Client: What surface of the target does this minibinder cover?

Consultant: A stretch of strands and neighbouring loops, rich in aromatic side chains, on a DUF4440 domain-containing protein from Alphaproteobacteria. The structures and binding effects here are model predictions, so experiments might disagree.

Client: The target sequence is: MRLLIFISFFLALHFEMKAINDYQSEYECLLETSASGLFQNNRKFLKDTQFFPYKTLMIFSNNFETLKEKDNTFKKESESKYQFDCKKNKTKTILTCRAKGTINVYQIKFSLKTLRYRKTFITDYWLEGKGNEVDYIHVAHGYCYSVEN

The 67-residue starting binder is: SSEALQEKYGRIVAKLKAKIASLKAQLAEAEAKGPEYQALIEMLEFRIMPAEKELKYNQHMLEEAKQ

Each design makes one swap in the binder and replaces the working design only if it is predicted to do better. Take K53M, where the lysine lies against target Y54 and D71. Tighter or looser?

Consultant: Neither; predicted affinity matches the start. Methionine reaches the same residues, so the positive charge seems dispensable.

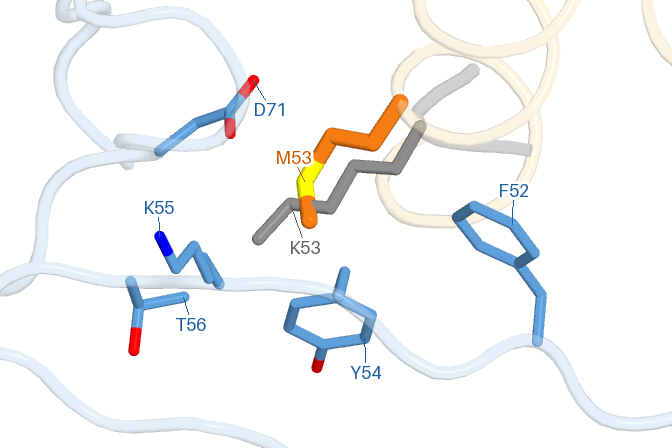
K53M near target Y54 and D71, with the old side chain gray, the new one orange and target residues blue. Dashes in these pictures mark polar contacts in a single prediction; the text goes by what most predictions agree on, which may be fewer bonds.

Client: Binder E42 touches target T102 and I103, and hydrogen bonds to N104 and the backbone of I103 and N104. Does E42N improve affinity?

Consultant: No, predicted affinity drops sharply, and the model cannot place the binder reliably. Asparagine is shorter and neutral, so it probably cannot reproduce glutamate's hold on that loop.

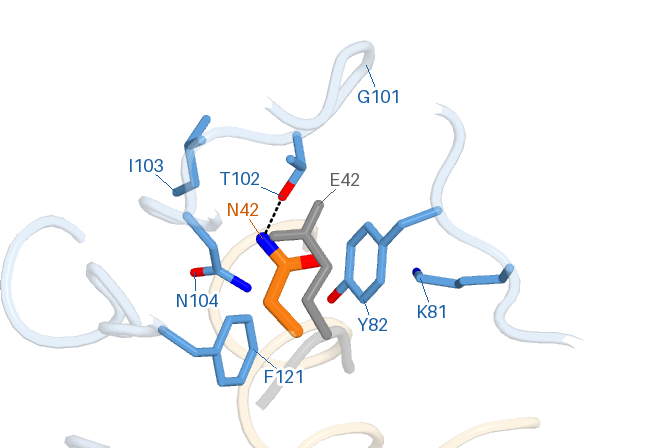
E42N beside target T102, I103 and N104.

Client: How would you describe the impact of E42Y, replacing that same hydrogen-bonding glutamate?

Consultant: Strongly negative, most likely, again with no dependable predicted binding mode. Tyrosine has reach, but a bulky ring is presumably a poor substitute for a carboxylate accepting hydrogen bonds from backbone NH groups.

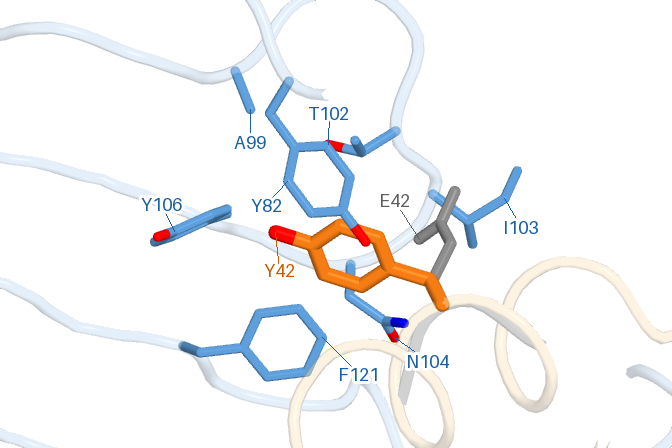
E42Y laid onto the earlier design's pose, near target T102, I103 and N104.

Client: Binder E45 forms a salt bridge with target K81. Is E45Y tighter or looser?

Consultant: Neither, in the prediction. Tyrosine rests against K81 without the charge pair, and binder Y57 picks up target P53. The bridge may be worth little, or the new contacts may compensate.

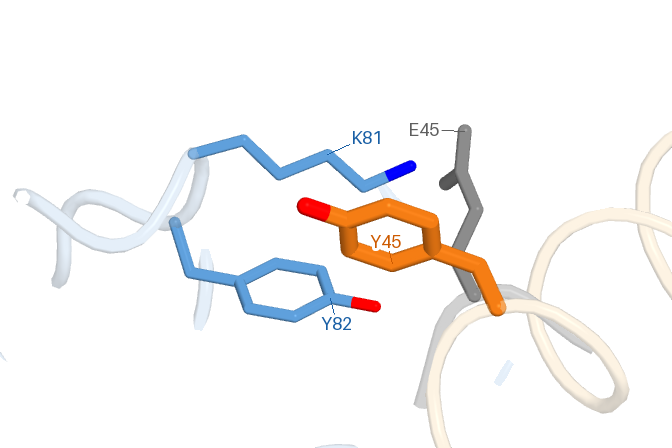
E45Y beside target K81 and Y82.

Client: Binder V13, in the first helix, has no lasting contact with the target. Does V13I help?

Consultant: No, computed affinity is steady. Isoleucine also stays clear of the target. A salt bridge appears between binder E36 and target K130, without evident benefit.

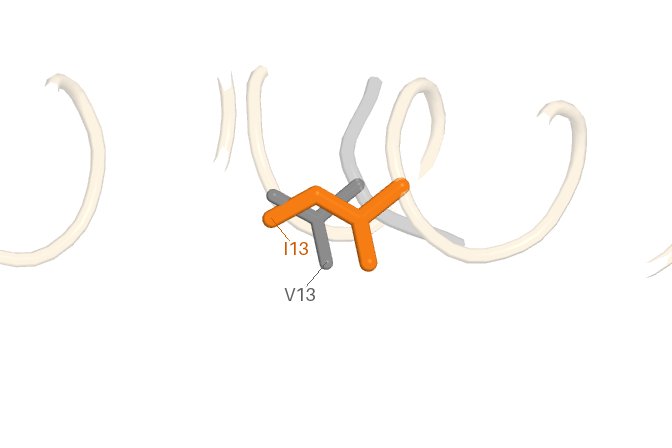
V13I, with no target residue close enough to draw.

Client: Binder R47 leans on target L38 and Y136. What is the impact of R47K?

Consultant: Negligible, most likely. Modelled lysine keeps Y136 and loses L38, suggesting that another long, positive side chain can serve here.

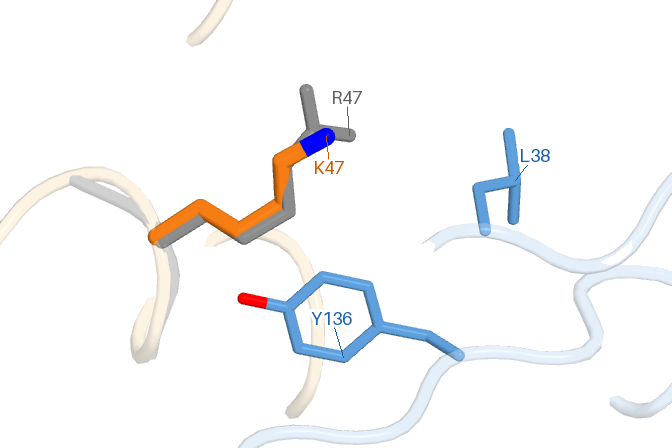
R47K near target L38 and Y136.

Client: Binder E31, in the first helix, makes no consistent target contact. Is E31R tighter or looser?

Consultant: Tighter, by prediction, so it becomes the working design. Arginine does not engage the target either, but elsewhere binder K19 gains a salt bridge to target D48, and binder F46 and M49 meet target Y82. The charge reversal may shift how the helices settle, though no direct contact explains the gain.

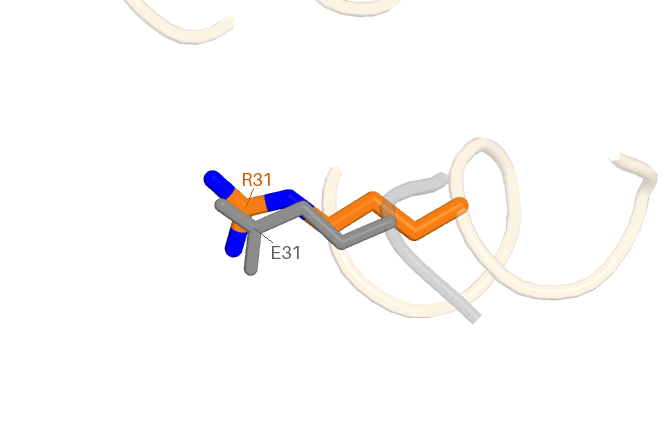
E31R, with no target residue near enough to show.

Client: Binder F46 now sits among target Y82, Y106, F121, Y136 and H138. Does F46L improve affinity?

Consultant: No, predicted affinity falls steeply. Leucine no longer reaches Y136 or H138. Binder M49 loses target Y82 and binder E54 loses its hydrogen bond to target Q50, although binder E45 gains one to Y82. This aromatic pocket probably needs a broad, flat ring to fill it.

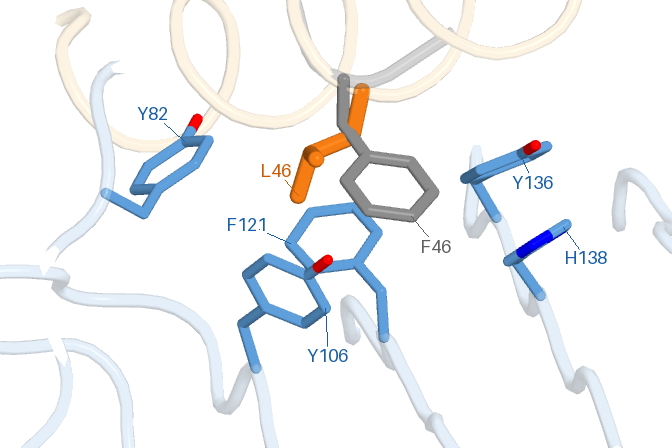
F46L among target Y82, Y106, F121, Y136 and H138.

Client: Binder A39 hydrogen bonds through its backbone to target N104. What is the impact of A39E?

Consultant: Negative, most likely. In the model, glutamate keeps that bond and adds contact with target I103 and L127. It also puts a negative charge near target D124 and E128, and repulsion may outweigh the added contact.

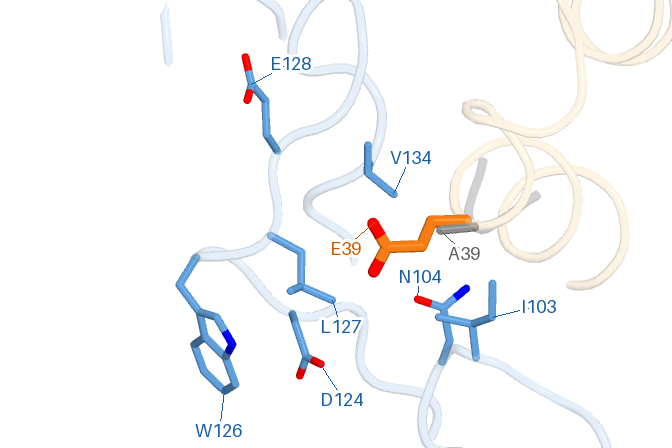
A39E near target I103, N104, D124, L127 and E128.

Client: Back to the phenylalanine in the aromatic pocket: is F46Y tighter or looser?

Consultant: Neither; computed affinity matches the working design. Tyrosine loses target Y82 but keeps Y106, F121, Y136 and H138, and hydrogen bonds to H138. Binder A39 also meets target I103. The ring appears to be what matters, with no net return from the hydroxyl.

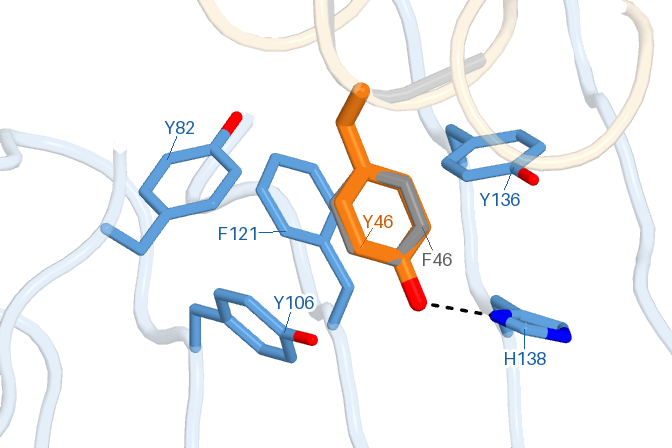
F46Y surrounded by target Y82, Y106, F121, Y136 and H138.

Client: Binder P50, within the second helix, only grazes target F52. Does P50L improve affinity?

Consultant: Yes, predicted affinity improves, and the working design now carries E31R+P50L. Leucine settles against target H138. Binder K53 trades close packing with target D71 for F52, and binder E54 loses its hydrogen bond to target Q50. Leucine probably adds useful nonpolar contact, and removing proline may also steady the helix; this swap cannot separate the two.

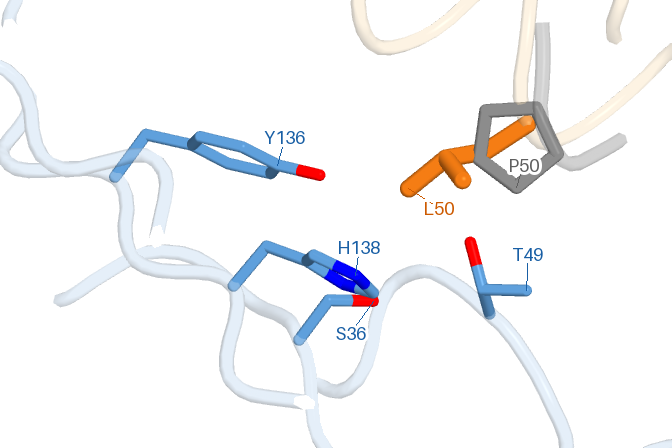
P50L near target S36, T49, Y136 and H138.

Client: Binder K19 has a salt bridge to target D48 and a hydrogen bond to its backbone. What is the impact of K19R?

Consultant: Negligible, most likely. Modelled arginine keeps the backbone bond but not the bridge, and binder K53 slips off target Y54. That bridge does not appear essential.

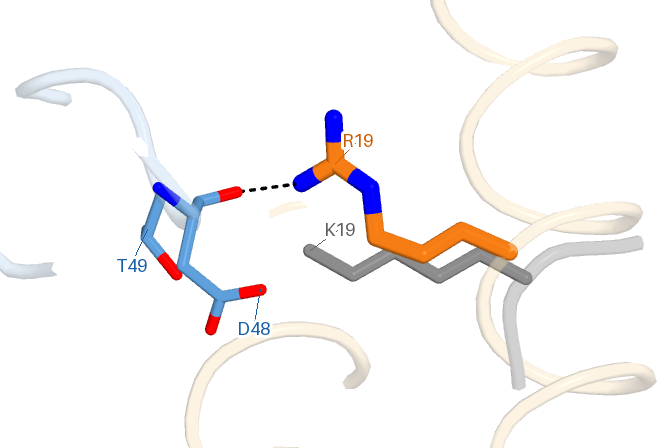
K19R beside target D48 and T49.

Client: Binder K56 forms a salt bridge with target D71. Is K56S tighter or looser?

Consultant: Neither, as computed. Serine gives up the bridge and just brushes target F74. Charge pairs at an interface's edge compete with water, which may be why this one is not missed.

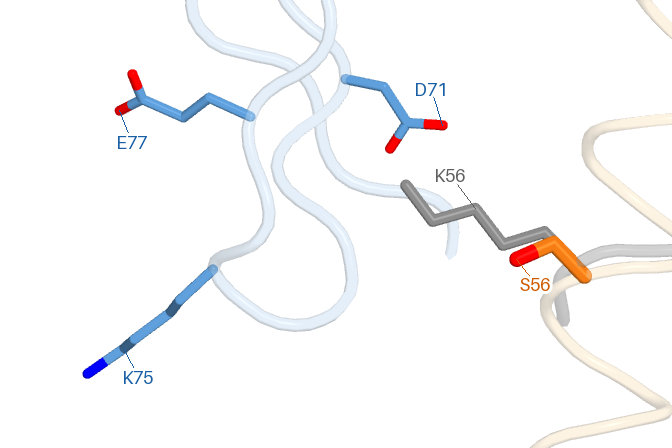
K56S near target D71, K75 and E77.

Client: Does A39M improve on the alanine, with its backbone bond to target N104?

Consultant: No, predicted affinity is steady. Methionine keeps the bond and reaches target I103, D124 and E128, while binder K53 loses target Y54. Since a long neutral side chain is tolerated, glutamate's penalty more likely comes from charge than size.

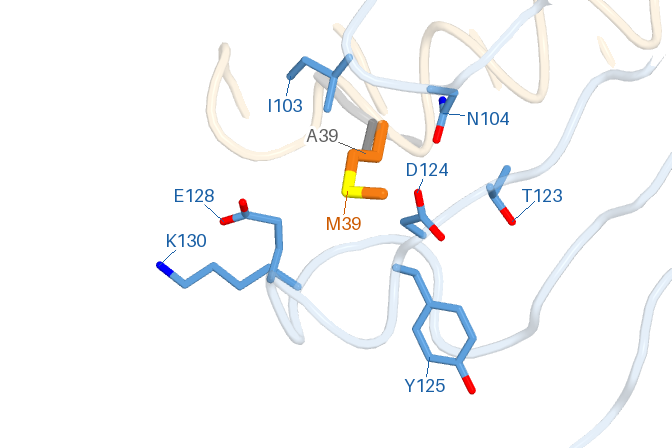
A39M near target I103, N104, D124 and E128.

Client: Binder Y57 rests on target F52, P53 and F74. What is the impact of Y57W?

Consultant: Negligible, most likely. In the model, tryptophan holds those contacts and adds target T73. Tyrosine may already cover the useful part of this patch.

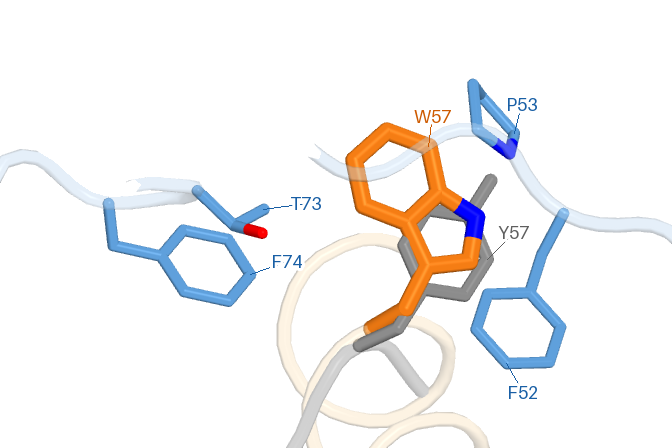
Y57W against target F52, P53, T73 and F74.

Client: Binder E36, in the loop between the helices, touches target K130. Is E36K tighter or looser?

Consultant: Neither, by prediction. Lysine moves off the target, possibly through charge repulsion, while binder Y37 loses target K130 and binder L40 loses target G131. These peripheral contacts seem to contribute little.

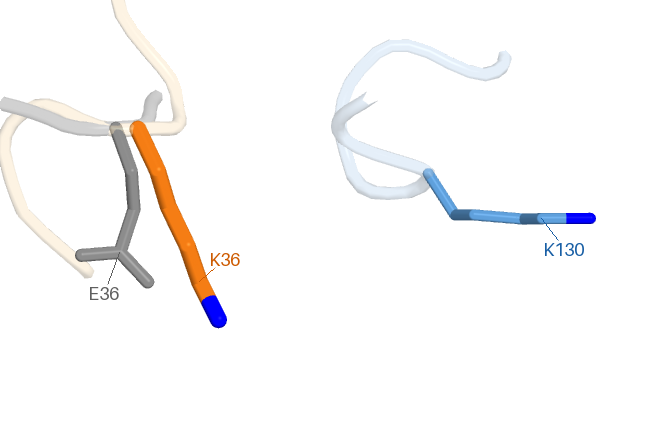
E36K near target K130.

Client: Does K56Q, replacing the lysine paired with target D71, improve affinity?

Consultant: No, computed affinity holds level. Glutamine lies against target F74 instead. As with serine, the bridge looks optional.

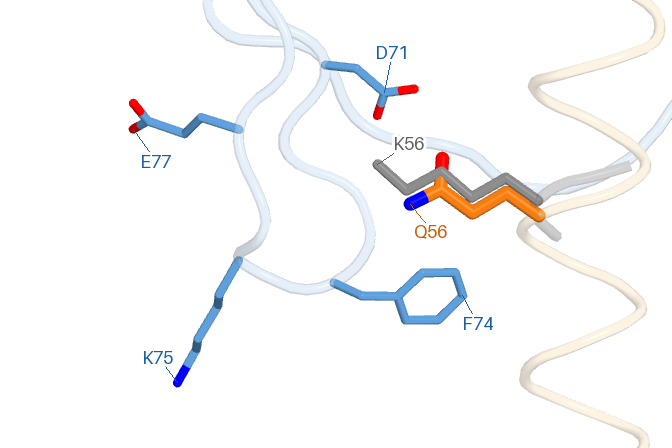
K56Q near target D71, F74, K75 and E77.

Client: In the working design, binder R47 touches target L38, D48 and Y136, with a salt bridge to D48. What is the impact of R47V?

Consultant: Negative, most likely. Modelled valine retains only Y136, while binder E36 loses target K130 and binder K53 loses target F52. It lacks the length and charge that arginine and lysine share, and its branching suits a helix less well; any of these could matter.

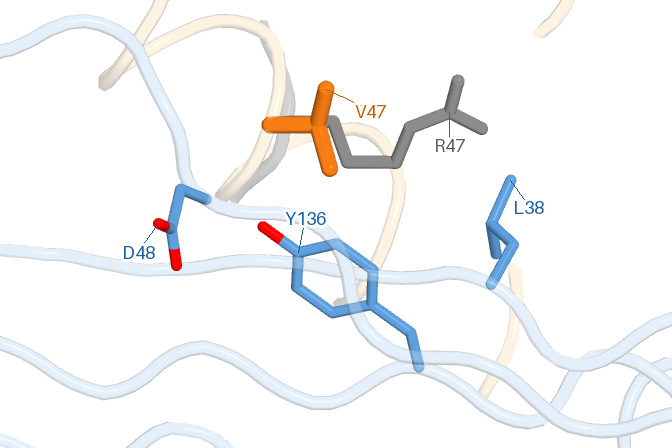
R47V near target L38, D48 and Y136.

Client: And R47D, replacing that same arginine beside target D48: tighter or looser?

Consultant: Looser, in the prediction. Aspartate touches and hydrogen bonds to target Y136 but loses L38 and D48. Binder L40 also leaves target G131, and binder K53 leaves target F52. A short acid near D48 plausibly lacks reach and adds repulsion.

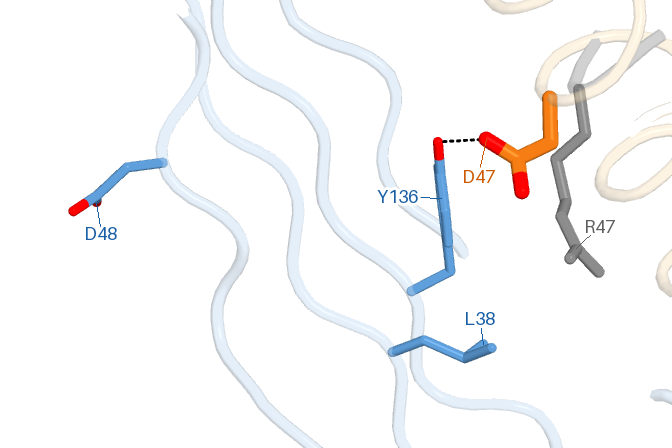
R47D beside target L38, D48 and Y136.

Client: Which design comes out best overall?

Consultant: E31R+P50L, predicted to bind far better than the start, with a confidently modelled interface. Its sequence is: SSEALQEKYGRIVAKLKAKIASLKAQLAEARAKGPEYQALIEMLEFRIMLAEKELKYNQHMLEEAKQ

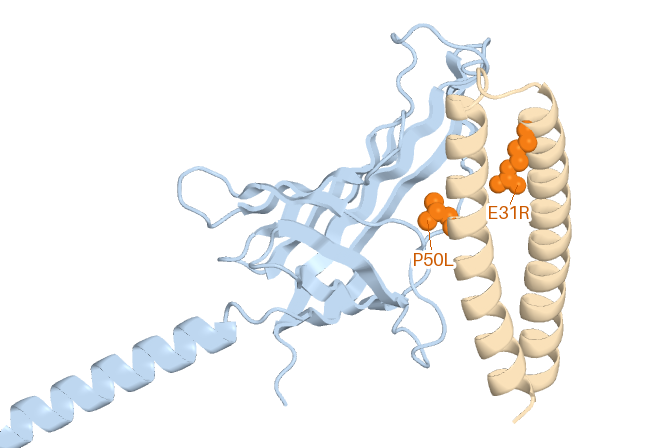
The final complex, with the target pale blue, the binder pale orange and the side chains changed from the start as orange spheres.

Client: So what does this target want from a binder?

Consultant: The predictions favor a helix anchored by binder E42, which hydrogen bonds to the target's I103 and N104 loop, and by phenylalanine or tyrosine at binder position 46, among target Y106, F121, Y136 and H138. They favor a long, positive side chain at binder 47, near target Y136 and D48, and leucine over proline at binder 50, against target H138. Arginine at binder 31 helps, apparently indirectly. Binder M43 also lies against the aromatic patch, but its importance is untested.

Binder positions 19, 36, 45, 53, 56 and 57 tolerate the swaps tried, and an extra contact or salt bridge does not by itself improve predicted binding. In the binder, the predictions argue most strongly against asparagine or tyrosine at 42 and leucine at 46, and also against valine or aspartate at 47 and glutamate at 39, beside the target's acidic loop.